# Edits to a nanobody against a bacterial TIGR03643 family protein

The target is a bacterial TIGR03643 family protein, with the sequence: MVEKKNLKEFEISEIIEMALSDHVSFSQIESQYGLSDKQVKQLMRENLKPSSYKNWRTRVRKFGDRRQSYK

The starting nanobody, numbered sequentially along its chain, is: QVQLVESGGGSVQAGGSLRLSCAASGSISSIKSMAWFRQAPGKGREGVAVISSSTYYADAVKGRFTISQDNAKNTLYLQMNSLKPEDTAMYYCAAAKHPVLRRGFGNPDLYYYWGQGTQVTVSS

Here is the predicted structure of the unmutated complex.
Amino acid sequence: MVEKKNLKEFEISEIIEMALSDHVSFSQIESQYGLSDKQVKQLMRENLKPSSYKNWRTRVRKFGDRRQSYK
Amino acid sequence: QVQLVESGGGSVQAGGSLRLSCAASGSISSIKSMAWFRQAPGKGREGVAVISSSTYYADAVKGRFTISQDNAKNTLYLQMNSLKPEDTAMYYCAAAKHPVLRRGFGNPDLYYYWGQGTQVTVSS
Repeated sequence: MVEKKNLKEFEISEIIEMALSDHVSFSQIESQYGLSDKQVKQLMRENLKPSSYKNWRTRVRKFGDRRQSYK
Repeated sequence: QVQLVESGGGSVQAGGSLRLSCAASGSISSIKSMAWFRQAPGKGREGVAVISSSTYYADAVKGRFTISQDNAKNTLYLQMNSLKPEDTAMYYCAAAKHPVLRRGFGNPDLYYYWGQGTQVTVSS
């Protein structure tokens, strides 16, 4: 389990944009920044409008055209 | 809570100019980026310009539009020169809680707060 880290402001911005991308997995974010799925979700909840966060969570969980193997 | 209120929209002939304003109020210390978006009928919402750690513009408006900010008044501006009929749209002020990066600035999902919009109409 990866401990929560102090992130620089530009790193927060990069993580948010990676997480919104359909081409970047949670595994890739963990590999680059050491954040767990839970930590990424918390960061997104804090920075996205509630409706955008909800839509993002739905996309991450569902079988989309391009993301059928994620969990 | 932050409220954003746009003003300065209107009708103008091609080649003309308009200046849009967006007044921010409330917990404005949480704002790290501010942007203008626009939406033409039947189209998606499009990023126009952002002030973040740097300033970025959509290619379609570079050299014609200037985004600026007056920190004393907590007001964002968009100076629009050499207006074209293609610039006709509802213009929205938006704000993010993080510094928005160049590649992502046109993604509406990055922006937490939104105004209600001001209409800009450019006739031939």

All structures and binding outcomes here are computed, not measured.

## Histidine in place of Pro99, asparagine in place of Leu110

The starting nanobody is the first template, the best design so far. In its CDR3 loop, Pro99 rests against target Glu9 and hydrogen-bonds through the backbone to target Ser13, while Leu110 meets target Glu17 and Leu20. The edited design's predicted affinity is lower than the template's. No reliable placement emerges, so neither edit can be singled out.

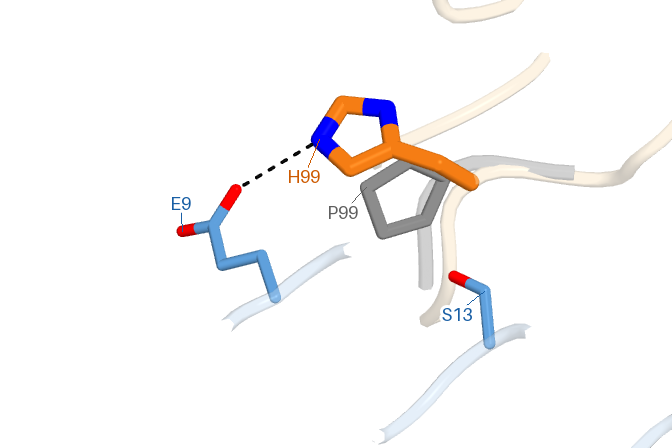
Histidine in place of Pro99 near target Glu9 and Ser13, with the old side chain gray, the new one orange and target residues blue. Throughout, dashed lines are the polar contacts of just the one model drawn; the discussion ignores those that don't recur across predictions.

## Glutamine in place of Leu101, valine in place of Tyr111

In CDR3, Leu101 lies along the target helix at Ser13, Glu14 and Glu17, and Tyr111 grazes target Lys49. With these edits, the binder is predicted to hold the target less firmly. Gln101 hydrogen-bonds to target Ser13 and the Phe10 backbone but stops packing against Glu14 and Glu17. The new bonds may not repay that loss, although Val111 could also be responsible.

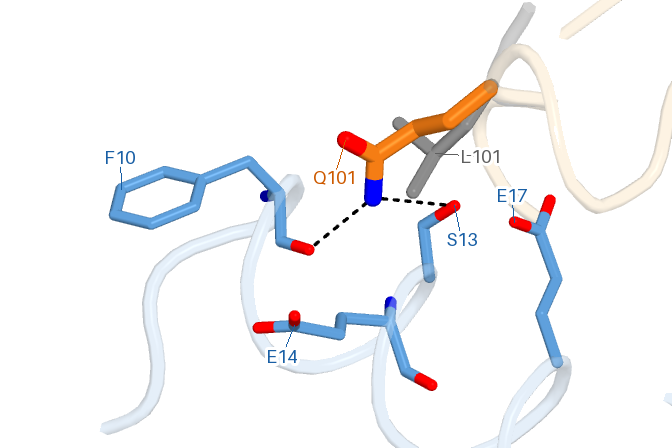
Glutamine in place of Leu101, with target Phe10, Ser13, Glu14 and Glu17.

## Phenylalanine in place of His98, tryptophan in place of Tyr112

Within CDR3, His98 touches target Ser13 and Ile16, and Tyr112 covers the target loop at Leu48 and Lys49, along with Pro50. Per the model, the pair probably boosts affinity, and this design becomes the template. Both new rings keep the same partners. A less polar ring beside Ile16 and a broader one over the loop plausibly bury more nonpolar surface, though their shares are unknown.

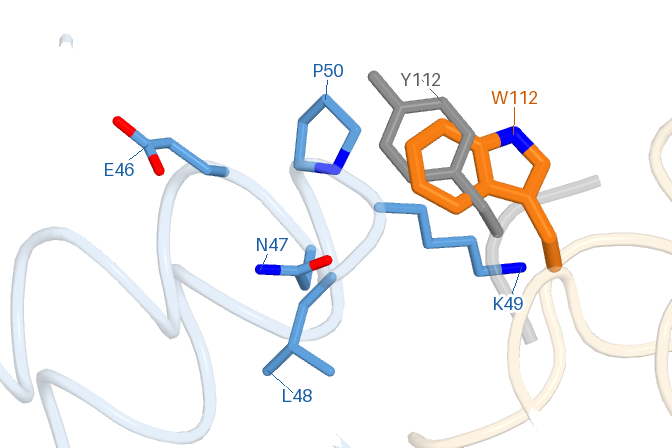
Tryptophan in place of Tyr112, with target residues Glu46 through Pro50.

## Glycine in place of Pro99, serine in place of Arg103

Pro99 sits against target Glu9, and Arg103, further along CDR3, leans on target Glu17 and Met18. Engineered into the template, these edits roughly preserve predicted binding and are not carried forward. Gly99 loses the Glu9 contact but retains the backbone bond to Ser13, while Ser103 hydrogen-bonds to Glu17. Either the old side chains contribute little or the changes offset each other.

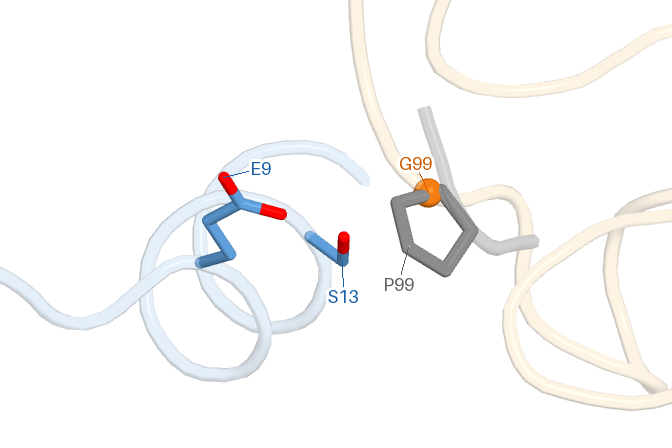
Glycine in place of Pro99, with target Glu9 and Ser13.

## Serine in place of Arg103, methionine in place of Gly104

Arg103 contacts target Glu17 and Met18, and neighboring Gly104 makes a backbone hydrogen bond to Glu17. So edited, the binder is expected to bind more readily, and it becomes the template. Ser103 hydrogen-bonds to Glu17 while Met104 packs against it. Since the serine also appears in the preceding, neutral design, methionine is the likelier source of the gain, adding surface where glycine has no side chain, but it is not tested alone.

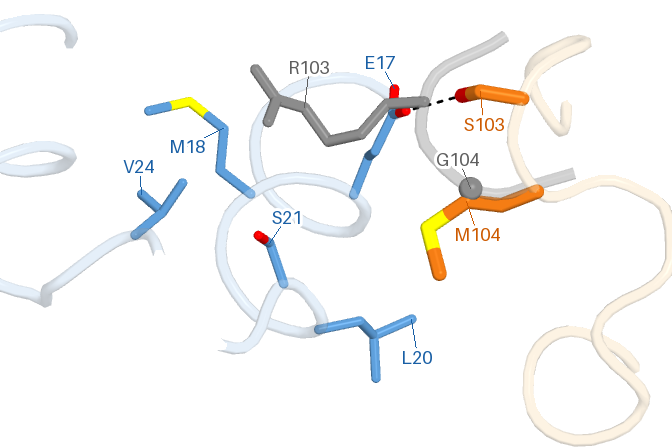
Serine in place of Arg103 and methionine in place of Gly104, with target Glu17, Met18, Leu20, Ser21 and Val24.

## Asparagine in place of Ser103, proline in place of Tyr111

Ser103 hydrogen-bonds to target Glu17, whereas Tyr111 only brushes target Lys49. Introducing these edits sharply decreases predicted affinity, and the template stands. The model cannot settle on a bound arrangement. Proline restricts the backbone and might distort CDR3 next to Trp112, though the asparagine cannot be excluded.

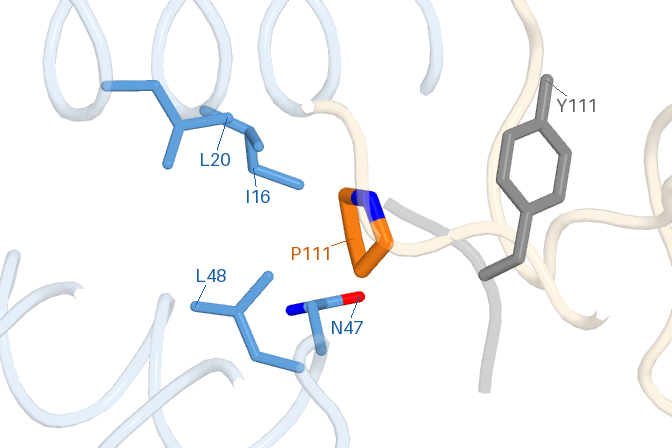
Proline in place of Tyr111, with target Ile16, Leu20, Asn47 and Leu48.

## Methionine in place of Phe98, tyrosine in place of Trp112

In the current template, Phe98 touches target Ser13, Ile16 and Asn47, and Trp112 spans target Asn47 through Pro50. This design's computed affinity is far lower than the template's. Met98 no longer reaches Asn47, and Tyr112 falls short of Pro50. The lost aromatic surface seems to outweigh a new hydrogen bond from binder Lys97 to the backbone of target Glu46.

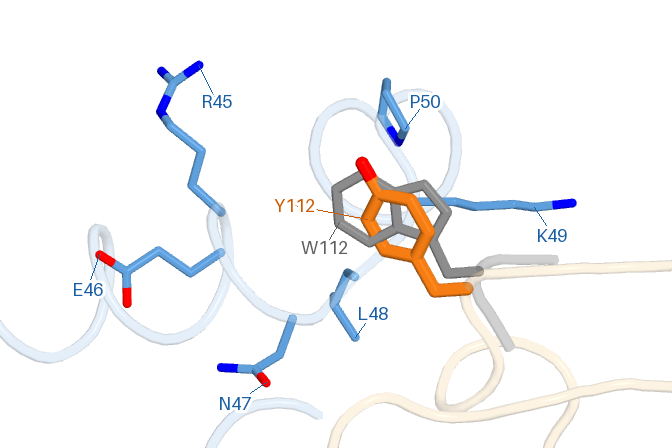
Tyrosine in place of Trp112, with target residues Arg45 through Pro50.

## Asparagine in place of Phe98

Phe98 bridges target Ser13 and Ile16 on one side and Asn47 on the other. With asparagine here, the modelled binder holds the target less firmly. Asn98 hydrogen-bonds to Asn47 but gives up the ring's packing, and binder Trp112 loses target Pro50. This lone edit suggests that covering the hydrophobic Ile16 is worth more than a polar bond.

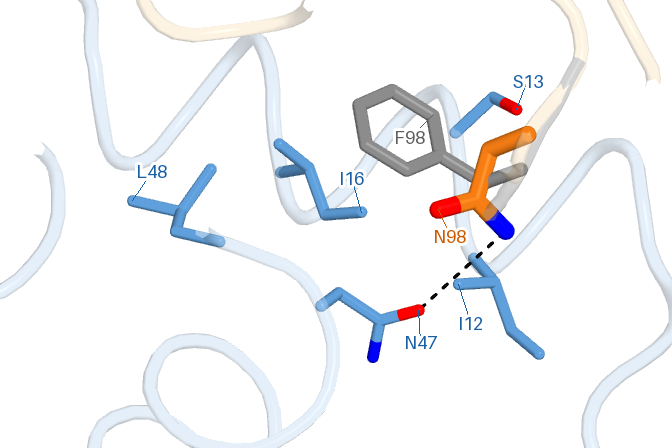
Asparagine in place of Phe98, with target Ile12, Ser13, Ile16, Asn47 and Leu48.

## Phenylalanine in place of Leu110, histidine in place of Tyr111

Leu110 now makes only glancing contact with target Ile16, Leu20, Asn47 and Leu48, as Tyr111 does with target Lys49. According to the model, the pair probably lowers affinity greatly. No dependable complex is obtained. Such light contacts cannot explain the drop, which may reflect a change in the loop's shape.

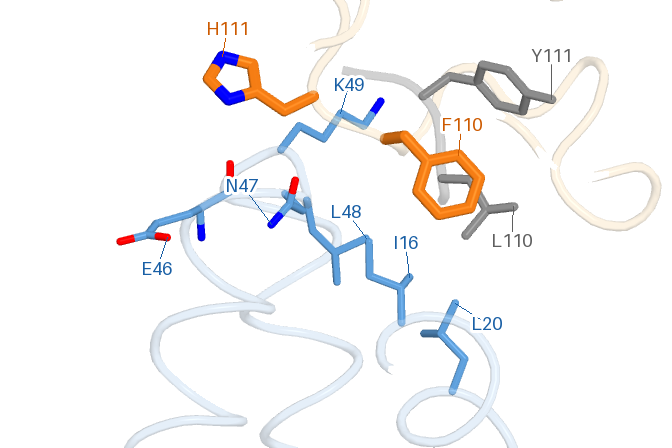
Phenylalanine in place of Leu110 and histidine in place of Tyr111, with target Ile16, Leu20 and Glu46 through Lys49.

## Arginine in place of Ser53, histidine in place of Pro99

Ser53, in CDR2, has no consistent partner on the target, while Pro99 contacts target Glu9 and Ser13. Built into the template, the edits leave predicted binding about the same and are not kept. Arg53 forms a salt bridge with Glu9 and touches target Phe10, and His99 also hydrogen-bonds to Glu9. These polar bonds may barely repay the water they displace, and binder Lys32 and Phe98 each lose some packing.

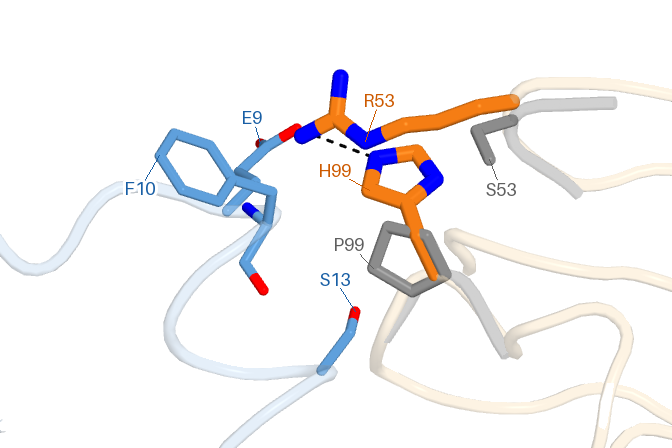
Histidine in place of Pro99 and arginine in place of Ser53, with target Glu9, Phe10 and Ser13.

## Isoleucine in place of Trp112

Trp112 extends across target Asn47, Leu48, Lys49 and Pro50. Carrying isoleucine, the binder is predicted to bind less readily. Ile112 reaches only Leu48 and Lys49. Hydrophobicity alone therefore seems insufficient, and the breadth of the indole ring is probably what suits this stretch.

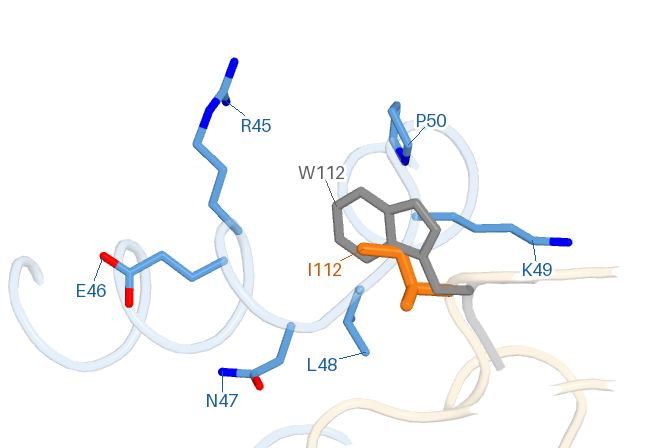
Isoleucine in place of Trp112, with target residues Arg45 through Pro50.

## Phenylalanine in place of Leu110

Leu110 skims target Ile16, Leu20, Asn47 and Leu48. Introducing phenylalanine alone decreases computed affinity. Phe110 packs against Ile16 and Leu20, so the contacts do not explain the loss, although the rigid ring may strain the loop. The larger drop when it is paired with His111 suggests that the histidine does additional harm.

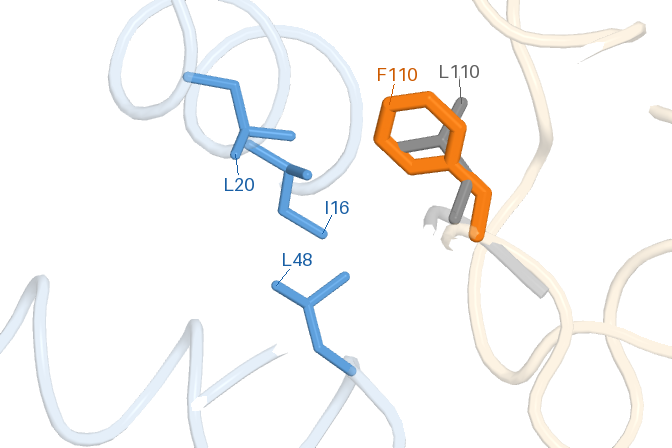
Phenylalanine in place of Leu110, with target Ile16, Leu20 and Leu48.

## Aspartate in place of Ser103, proline in place of Asp109

Ser103 hydrogen-bonds to target Glu17, and Asp109, also in CDR3, both hydrogen-bonds to and rests on target Ser52. The design's expected affinity is much lower than the template's. Asp103 has no steady partner, and Pro109 merely grazes target Leu48 and Ser52. Repulsion between aspartate and Glu17, and proline's lack of a backbone NH, could each contribute.

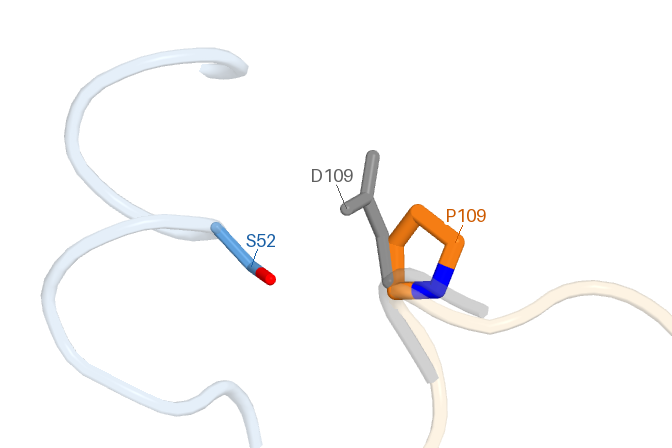
Proline in place of Asp109, with target Ser52.

## Glutamine in place of Asp109

Asp109 is bonded to target Ser52 at the start of a helix. With glutamine, the binder is predicted to hold the target about as firmly, and the template is retained. Gln109 hydrogen-bonds to Ser52 through its backbone. The negative charge thus appears dispensable, at least while a bond to Ser52 remains.

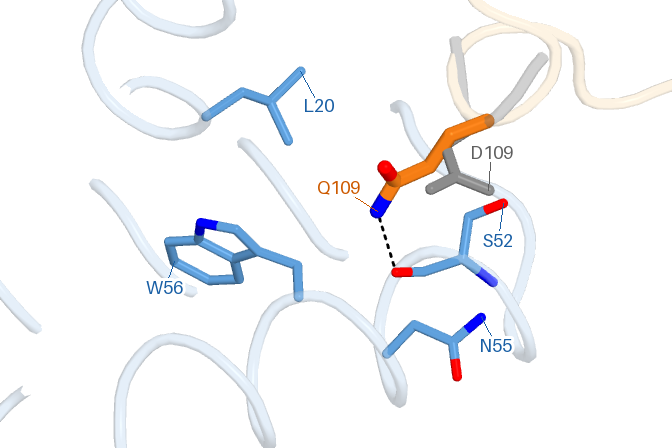
Glutamine in place of Asp109, with target Leu20, Ser52, Asn55 and Trp56.

## Alanine in place of Pro99

Pro99 packs against target Glu9, with its backbone bonded to target Ser13. Per the model, alanine probably raises affinity, and this design becomes the template. Ala99 keeps both interactions, and binder Met104 gains target Ile16, although binder Lys32 loses its salt bridge to Glu9. Removing the proline ring may let the loop settle while the methyl group preserves packing that glycine lacks. Histidine also keeps that packing, but is only tested alongside other edits.

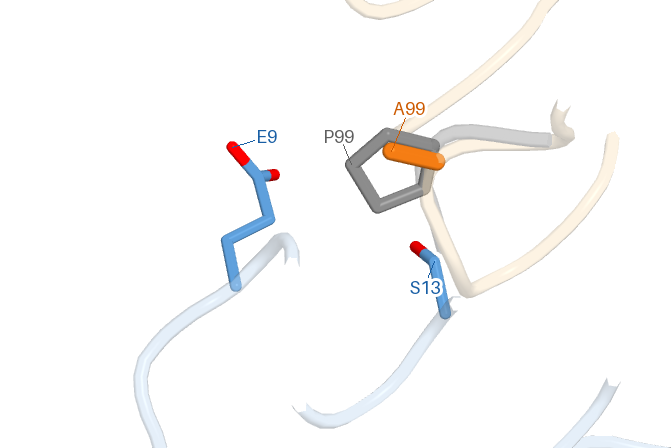
Alanine in place of Pro99, with target Glu9 and Ser13.

## Leucine in place of Met104

Met104 now lies against both Ile16 and Glu17 of the target. Engineered into the template, leucine greatly loosens predicted binding. Leu104 touches Glu17 but misses Ile16. Methionine's longer, unbranched chain probably reaches a surface that the branched leucine cannot.

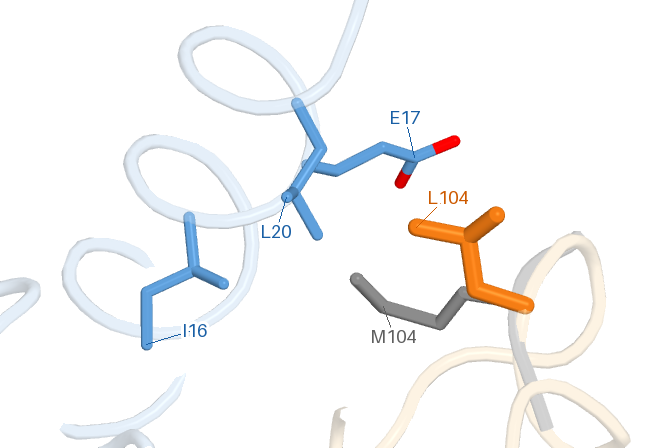
Leucine in place of Met104, with target Ile16, Glu17 and Leu20.

## Glutamate in place of Lys97, proline in place of Met104

Lys97, early in CDR3, lightly touches target Glu46 and Asn47, while Met104 covers target Ile16 and Glu17. With both replaced, the binder is expected to bind far less readily. The model finds no convincing placement. A negative charge near Glu46 and a rigid proline without methionine's reach are both plausible causes.

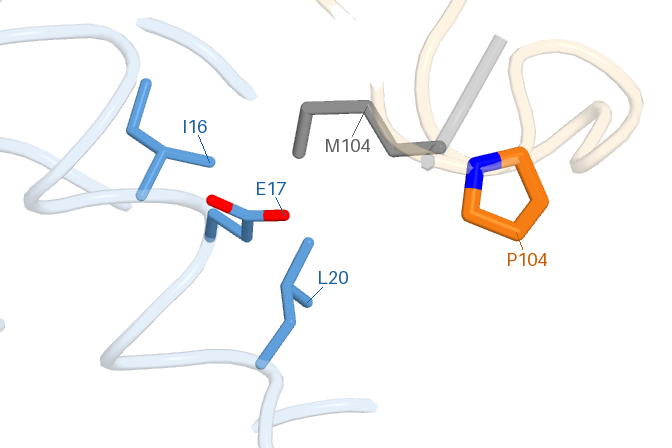
Proline in place of Met104, laid onto the earlier design's pose, with target Ile16, Glu17 and Leu20.

## Arginine in place of Tyr111

Tyr111 has only marginal contact with target Lys49. Introducing arginine sharply decreases predicted affinity, and no trustworthy complex results. Repulsion from Lys49 is possible, but every design replacing this tyrosine fares worse, including those with uncharged residues. Its ring may instead support the conformation of CDR3.

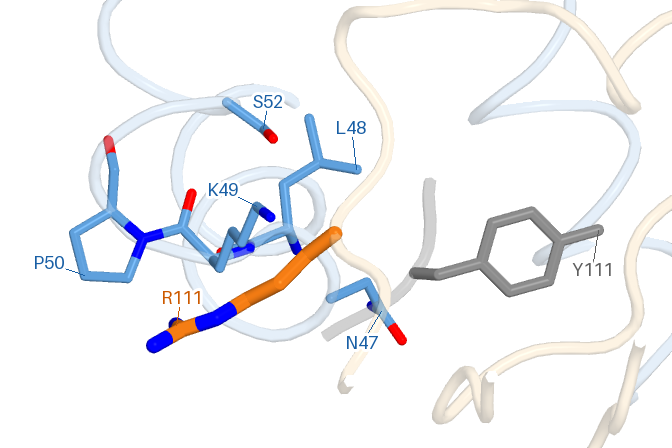
Arginine in place of Tyr111, laid onto the earlier design's pose, with target Asn47 through Pro50 and Ser52.

## The final design and what the predictions favor

The best design overall carries Phe98, Ala99, Ser103, Met104 and Trp112. Its interface is confidently modelled, and it is predicted to bind far better than the starting nanobody.

Its sequence is: QVQLVESGGGSVQAGGSLRLSCAASGSISSIKSMAWFRQAPGKGREGVAVISSSTYYADAVKGRFTISQDNAKNTLYLQMNSLKPEDTAMYYCAAAKFAVLRSMFGNPDLYWYWGQGTQVTVSS

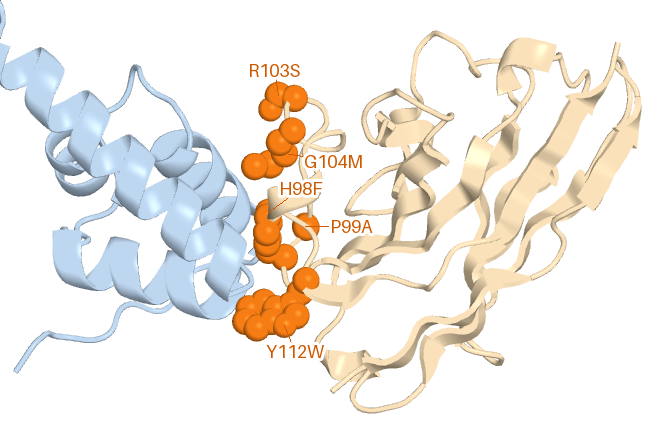
The final complex, with the target pale blue, the binder pale orange and side chains that differ from the start as orange spheres.

The predictions favor a CDR3 that covers both the target helix from Glu9 to Glu17 and the stretch from Asn47 to Ser52. On the binder, they favor phenylalanine at 98 between target Ile16 and Asn47, flexible methionine at 104 over Ile16 and Glu17, and broad tryptophan at 112 across Asn47 to Pro50. Around these, they support alanine at 99 beside Glu9 and Ser13, leucine at 101 along the helix, serine at 103 bonded to Glu17, and aspartate or glutamine at 109 bonded to Ser52. Leu110 and Tyr111 are best retained despite their light contacts.

The predictions disfavor trading the large rings for smaller side chains, branching at 104 and added bulk at 110. New prolines in CDR3 and acidic residues near target Glu17 or Glu46 also look risky, though the evidence comes only from paired edits. Extra polar bonds to Glu9 bring no evident gain, and a close nonpolar fit appears to count for more.